The target was Protein Abitram from Dictyostelium discoideum.

Target sequence: MRTLIERYYSQYYFIDTTITDPNLTEDQYVNQHTNELAVIGVAPSHPVLQQEISKIEFKENAINNEVSGVRKTGGFKLQSNTILCVITCSNGKEYFLRSCIKGKLLEINKELINNPSLLKTNHATSGFLAIVEPMIKDKFMENPGLIKFEEYHKLRNIPIQKGPVFLKDNTNDED

Starting nanobody, numbered sequentially along the chain: EVQLVESGGGLVQPGGSLRLSCAASGFTFSEYWMYWVRQAPGKGLEWVSEISPRGGYTKYPDSVKGRFTISRDNAKNTLYLQMNSLRPEDTAVYYCAKGSDTWEYTYGSYDMDVRGQGTLVTVSS

In silico complex, binder last:
């Protein structure tokens, strides 16, 4: 079954390609919507998905940015490696999730503060981390550290299941 | 005044173990990233390990991964490096280094403040 992500997003991954141990990968997804905004979250390969999460803490400037702050003007510029949140697991392990791309922070997912399990159960959907307005929108692969969907799945040895592409002659409703 | 005092080095045979300590003072130890670095004779500094302020995140280069373990005791303001399965190429002066505070850490960037005399580890048969 096709997802809305497959229809409306270009899917990229922010990863360190030199890391092959699955317990040490810190991979994040970067889904660029057709409106050019990027949704940032935890990739399926991230080891935090196998952990019991105790809490998720966001950088204070990211929290204060969202509603009444200077979220679109000058105050919340991000580098690709800017830490947005710290995940603390029940065993004391910590993970750090990042912006993944250079741009401006538009929104964090504040639902994660009150319901950290969303990061795991809905990581590609309601468990997203943040929405970023990218500085580089048109040639998106010029954002450093990104690889495309097919390369990510090959590198991490994760099977791909693709639905029909919209530019083909048939939909998946066809025979 | 920031002070970092390394100890625990010595002469050990290949395959042996040592535990290094770093006593920290002059700053709020629990708020900072900490590192171990080493310098082999005639070489530059090599990053060996990092640990988050609360101790829940650690990272190692491939050259020591699986053999070395960084840890910290924030109640005692002390950083540790447990070194197992030592090899002659681990021979170096080992230093601890103070990093940035919790949120200033930038992925792939190391702002390491090395201040102590270090502790010599010699691995030789």
């Amino acid at each position: 079954m096709r997802t809305l992500i497959e229809r409306y997003y270009s899917q990229y991954y922010f990863i360190d390609t030199t890391i092959t141990d699955p317990n040490l990968t810190e991979d994040q997804y970067v889904n660029q919507h057709t409106n050019e905004l990027a949704v940032i979250g935890v990739a399926p390969s991230h080891p935090v998905l196998q952990q019991e999460i105790s809490k998720i803490e966001f950088k204070e400037n990211a929290i204060n940015n969202e509603v009444s702050g200077v979220r679109k003007t000058g105050g919340f510029k991000l580098q690709s490696n800017t830490i947005l949140c710290v995940i603390t697991c029940s065993n004391g392990k910590e993970y750090f999730l990042r912006s993944c791309i250079k741009g401006k922070l538009l929104e964090i997912n504040k639902e994660l503060i009150n319901n950290p399990s969303l990061l795991k159960t809905n990581h590609a959907t309601s468990g997203f981390l943040a929405i970023v307005e990218p500085m580089i929108k048109d040639k998106f692969m010029e954002n450093p550290g990104l690889i495309k969907f097919e390369e990510y799945h090959k590198l991490r040895n994760i099977p791909i299941q693709k639905g029909p592409v919209f530019l083909k002659d048939n939909t998946n409703d066809e025979d | 005044e920031v002070q970092l005092v390394e100890s625990g080095g010595g002469l050990v045979q290949p395959g042996g173990s040592l535990r290094l300590s770093c006593a920290a003072s002059g700053f709020t130890f629990s708020e900072y990233w900490m590192y171990w670095v080493r310098q082999a004779p005639g070489k530059g500094l090599e990053w060996v390990s990092e640990i988050s302020p609360r101790g829940g995140y650690t990272k190692y280069p491939d050259s020591v991964k699986g053999r070395f373990t960084i840890s910290r005791d924030n109640a005692k303001n002390t950083l540790y490096l447990q070194m197992n399965s030592l090899r002659p190429e681990d021979t170096a002066v080992y230093y601890c280094a103070k990093g940035s505070d919790t949120w200033e850490y930038t992925y792939g960037s190391y702002d390491m403040d090395v201040r102590g005399q270090g502790t010599l580890v010699t691995v030789s048969s």

All structures and binding outcomes here were computed predictions, with no experiment behind them.

The first design made three swaps in the nanobody: E31K in CDR1, and T102F and Y110A in CDR3. None of the old residues had a stable contact with the target. The predicted effect on binding was neutral, so the starting design was kept. Phe102 settled against target Val86 and Phe96, while Lys31 and Ala110 stayed unengaged. Elsewhere, binder Tyr57 lost its packing against target Glu26, and binder Tyr107 its backbone hydrogen bond to target Asn81, which may have offset the new hydrophobic contact.

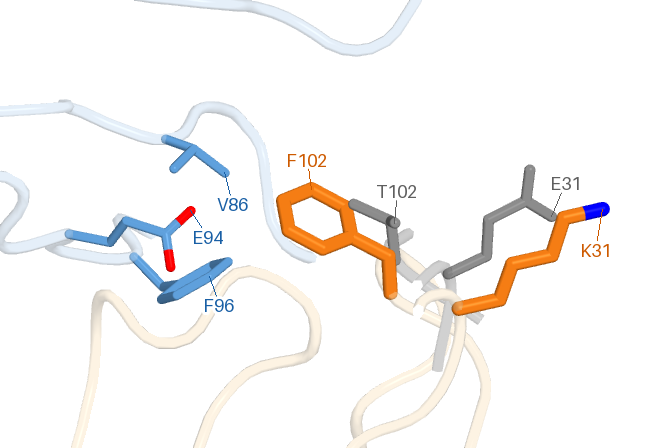
T102F and E31K, with old side chains gray, new ones orange, and target Val86, Glu94 and Phe96 blue. The close-ups each come from a single predicted structure, whose polar contacts are dashed; the text follows the consensus of the predictions, so the two can differ.

Next came Y57K in CDR2, with W103Y and Y107Q in CDR3. Tyr57 had hydrogen-bonded to target Glu26 and lain against it and Phe96. Trp103 had covered target Phe58, Lys59, Ile83, Cys85 and Val86, and Tyr107 had met target Asn81 and Arg98. When these swaps were introduced, predicted binding declined sharply, and they were dropped. The nanobody could no longer be placed reliably. Changing three aromatic contacts at once probably removed too much packing, though no single swap could be blamed.

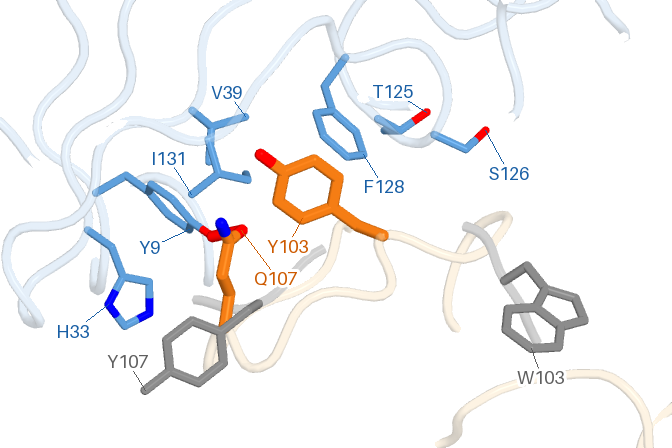
W103Y and Y107Q, with the old binder laid onto the new pose, near target Tyr9, His33, Phe128 and Ile131.

Another design changed CDR3 with S100T, T102S, Y105T and T106D. Ser100 and Thr102 had no regular partners, whereas Tyr105 had rested on target Ile83 and Thr106 on target Asn81. Relative to the start, this variant improved predicted binding and became the best design so far. Of the new residues, only Ser102 reached the target, grazing Ile83. Binder Lys59 gained a salt bridge to target Asp16, while binder Tyr107 lost its backbone bond to target Asn81 and its packing against Arg98. The salt bridge may have helped, but the local contacts did not explain the gain.

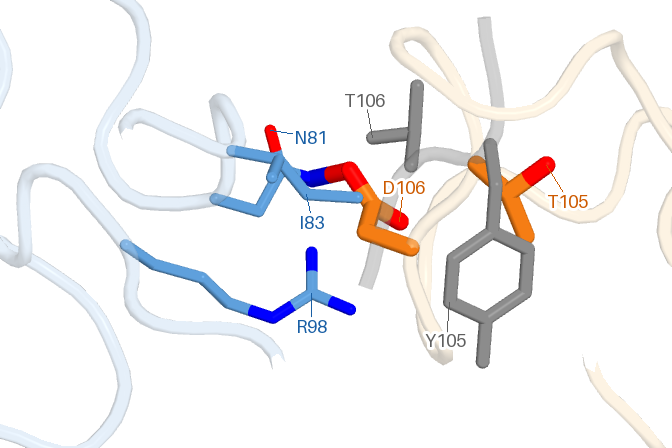
Y105T and T106D beside target Asn81, Ile83 and Arg98.

On that new background, W103Y was combined with T105Y and D106T. Trp103 had still spanned the largely hydrophobic patch around target Phe58, Ile83 and Val86, while Thr105 and Asp106 had made no lasting contact. The effect on modelled binding was strongly detrimental, and the swaps were discarded. No dependable binding orientation emerged. Since the swaps at 105 and 106 merely restored starting residues, suspicion fell on position 103, where tyrosine's single ring would cover less surface than the indole.

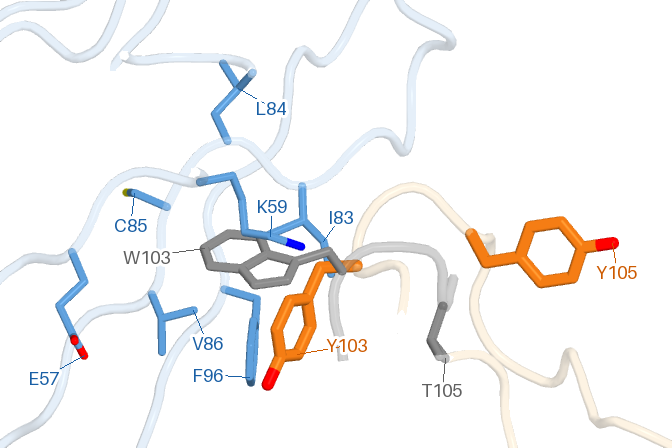
W103Y and T105Y with target residues including Lys59, Ile83, Cys85 and Val86.

A related design paired W103L with the same T105Y and D106T, again replacing the tryptophan on that patch and two unengaged residues. When these went into the best design so far, predicted binding fell steeply, and none was retained. The nanobody's placement was again uncertain. Leucine is hydrophobic and tyrosine aromatic, yet neither property seemed sufficient. The patch probably needed tryptophan's broad, flat ring system, although position 103 was never changed alone.

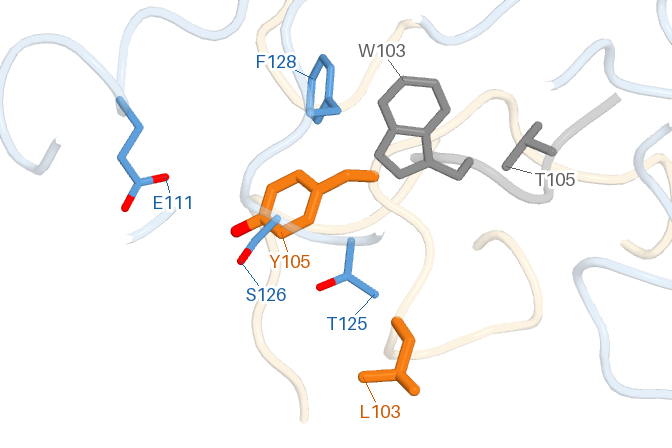
W103L and T105Y, with the old binder laid onto the new pose, near target Glu111, Thr125, Ser126 and Phe128.

The single swap W33L replaced a CDR1 tryptophan that had leaned on target Phe96. This variant greatly reduced predicted binding and was set aside. It left no trustworthy pose from which to read contacts. Here the loss belonged to one residue: a smaller, branched leucine presumably could not reproduce the ring-to-ring packing, and may also have supported the neighboring loops less well.

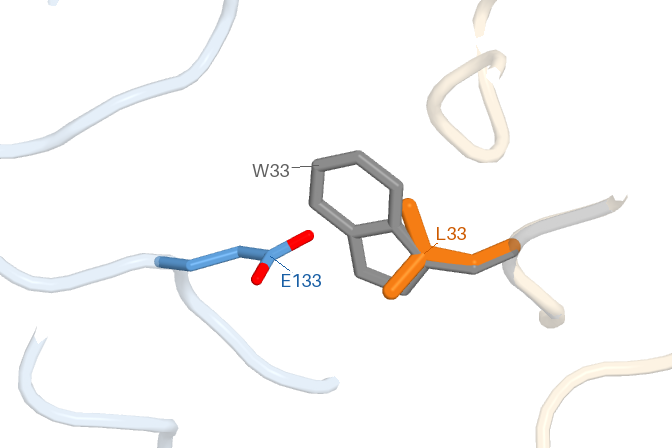
W33L, with the old binder laid onto the new pose, near target Glu133.

In the framework, D62N removed the charge from an aspartate that had hydrogen-bonded to target Thr20. Its effect on computed binding was neutral, so Asp62 stayed. Asn62 bonded instead to the backbone of target Thr18, and binder Thr105 picked up hydrogen bonds to target Asn81 and Arg98. One polar contact with this target loop was apparently about as good as another, and the extra bonds brought no evident benefit.

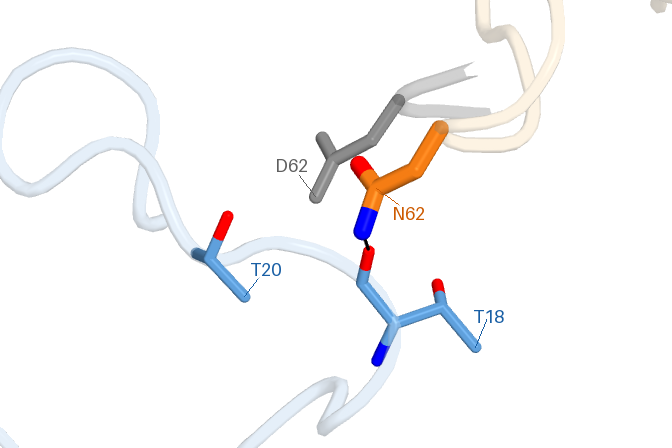
D62N beside target Thr18 and Thr20.

The following design joined the framework swap K65R to S102F and D106T. Lys65 had only brushed target Asp21 and Leu24, Ser102 had skimmed target Ile83, and Asp106 had lacked a partner. With these swaps introduced, predicted binding improved greatly, and all three were carried forward. Phe102 lay against target Val86 and Phe96, Arg65 lightly touched target Ile19 and Leu24, and Thr106 made no consistent contact. Burying hydrophobic strand surface under the phenyl ring was a plausible contributor. However, Phe102 had made the same contacts in the first design without a net gain, so its surroundings or the accompanying swaps probably mattered too.

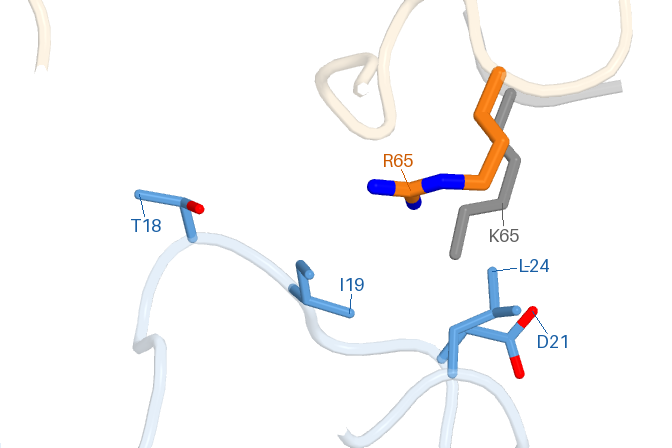
K65R beside target Thr18, Ile19, Asp21 and Leu24.

T105H then changed a CDR3 threonine that by now rested against target Asn81. Compared with the best design so far, this variant improved predicted binding and took its place. His105 made two hydrogen bonds to target Arg98, one through its backbone, and binder Thr106 now lay against target Asn81. A neutral imidazole can accept a hydrogen bond from arginine, so the gain likely came from tying this stretch of loop more firmly to the target.

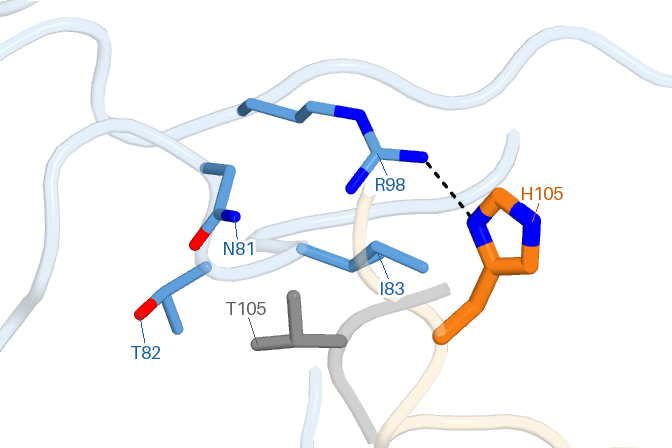
T105H with target Asn81, Thr82, Ile83 and Arg98.

Two residues along, Y107H replaced a tyrosine that had contacted target Phe14, Asp16, Asn81 and Arg98, hydrogen-bonding to the arginine. The predicted effect was neutral, and Tyr107 was kept. His107 stayed against target Asp16 and Arg98, with a hydrogen bond to Asp16 and a backbone bond to Asn81. It no longer reached target Phe14, and binder Arg54 lost its packing against target Glu94. New polar contacts seemed to compensate for the smaller ring.

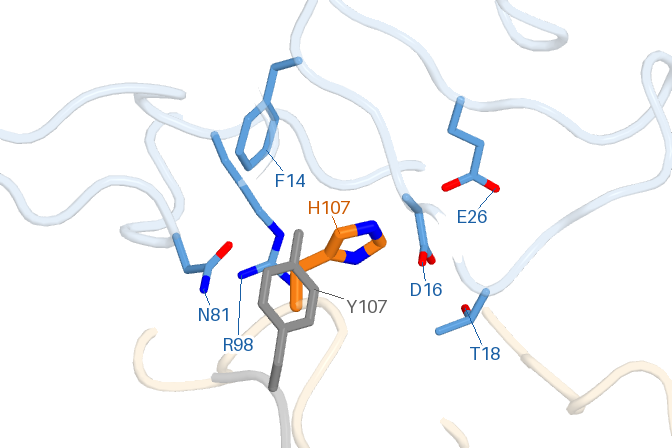
Y107H with target residues including Phe14, Asp16, Asn81 and Arg98.

E31K, R65Y and Y107W were tried together. Glu31 had been free of the target, Arg65 had by this stage formed a salt bridge with target Asp21, and Tyr107 had occupied its site by target Phe14 and Arg98. When the three were introduced, modelled binding held steady, and none was adopted. Lys31 found no partner, Tyr65 lay on target Leu24, and Trp107 covered target Phe14, Ile15, Asp16 and Arg98. Binder Trp103 added contacts with target Glu57 and Val86. Extra packing may have balanced the lost salt bridge and hydrogen bond.

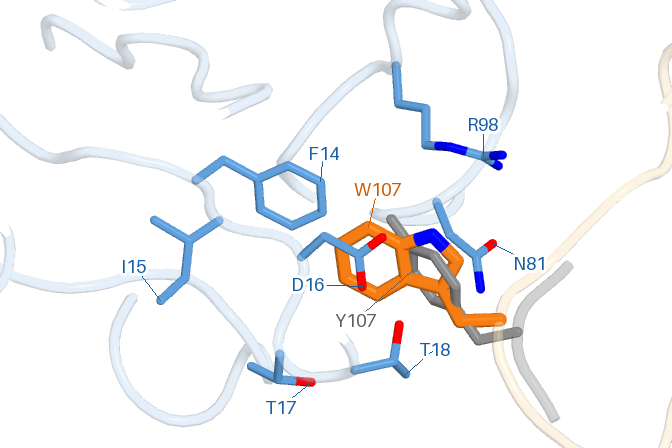
Y107W with target residues including Phe14, Ile15, Asp16 and Arg98.

Another combination put E31K with the CDR3 swaps S109P and Y110A, all at positions without persistent target contacts. This variant did essentially nothing to predicted binding and was not taken forward. The new residues were just as unengaged, which probably explained why even a charge reversal and a backbone-restricting proline were tolerated.

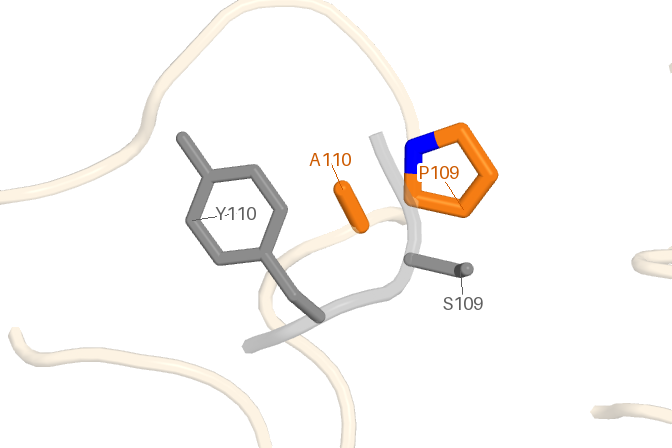
Y110A and S109P, with no target residue close enough to be drawn.

Y110A was also made alone, removing a ring that had no stable hold on the target. Its effect on computed binding was neutral, so Tyr110 remained. Ala110 made no contact either. Binder Asp62 gained packing against target Thr20, and binder Trp103 against target Glu57 and Val86, without apparent benefit. The ring at 110 seemed to contribute little to the interface.

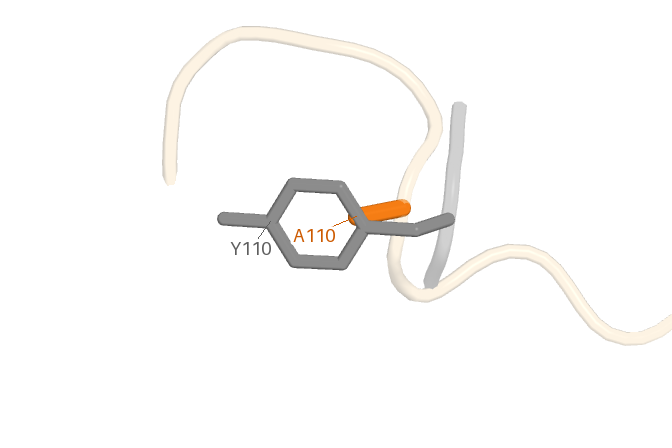
Y110A, with no target residue near enough to show.

E31K and R65Y were then paired, replacing the unengaged Glu31 and the arginine that had bridged to target Asp21. When they entered the best design so far, predicted binding held steady, and neither was kept. Lys31 again had no partner, and Tyr65 again rested on target Leu24. Binder Trp103 gained contacts with target Glu57 and Val86, but binder Thr106 and Tyr107 lost packing against target Asn81 and Arg98, respectively. Binder Asp62 also came near the like-charged target Asp21. These gains and losses plausibly cancelled.

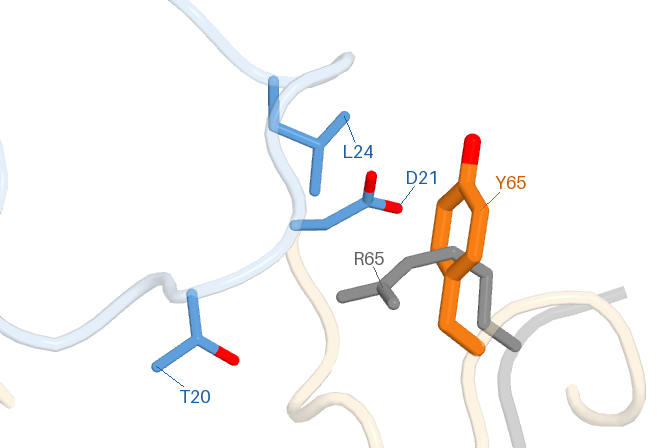
R65Y beside target Thr20, Asp21 and Leu24.

The best design overall was the one produced by T105H. It differed from the start by K65R, S100T, T102F and Y105H, with position 106 back at threonine. Its interface was modelled with confidence, and its predicted binding was far better than that of the starting nanobody.

Final sequence: EVQLVESGGGLVQPGGSLRLSCAASGFTFSEYWMYWVRQAPGKGLEWVSEISPRGGYTKYPDSVRGRFTISRDNAKNTLYLQMNSLRPEDTAVYYCAKGTDFWEHTYGSYDMDVRGQGTLVTVSS

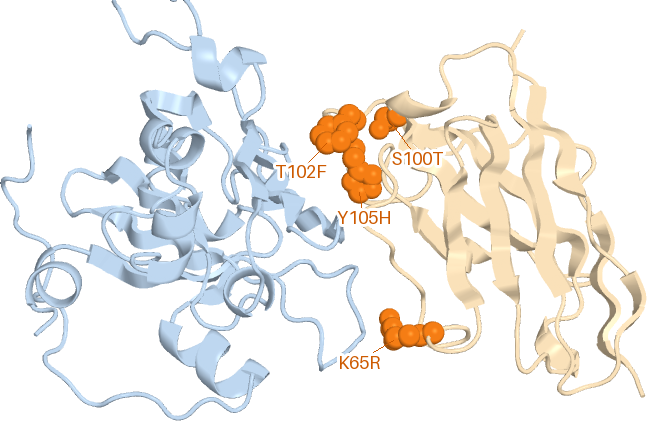
The whole final complex, with the target pale blue, the binder pale orange, and side chains that differ from the start as orange spheres.

Taken together, the predictions favored large aromatic side chains over the target's hydrophobic strand surface: binder Trp33 on target Phe96, binder Trp103 on target Phe58, Ile83 and Cys85, and, less certainly, binder Phe102 on target Val86 and Phe96. Beside this core, they favored a hydrogen-bonding histidine at 105 facing target Arg98. Polar contacts completed the interface, though their individual worth was untested. Binder Ser52, Arg54 and Gly56 held target Glu94, binder Tyr57 bonded to target Glu26, and binder Lys59 and Glu104 paired with target Asp16 and Lys59, respectively.

The predictions left room for tyrosine, histidine or tryptophan at binder position 107, and were indifferent to D62N, R65Y and the swaps tried at 31, 109 and 110. What they argued against was shrinking either anchoring tryptophan: every design that replaced Trp33 or Trp103 was predicted to bind far worse.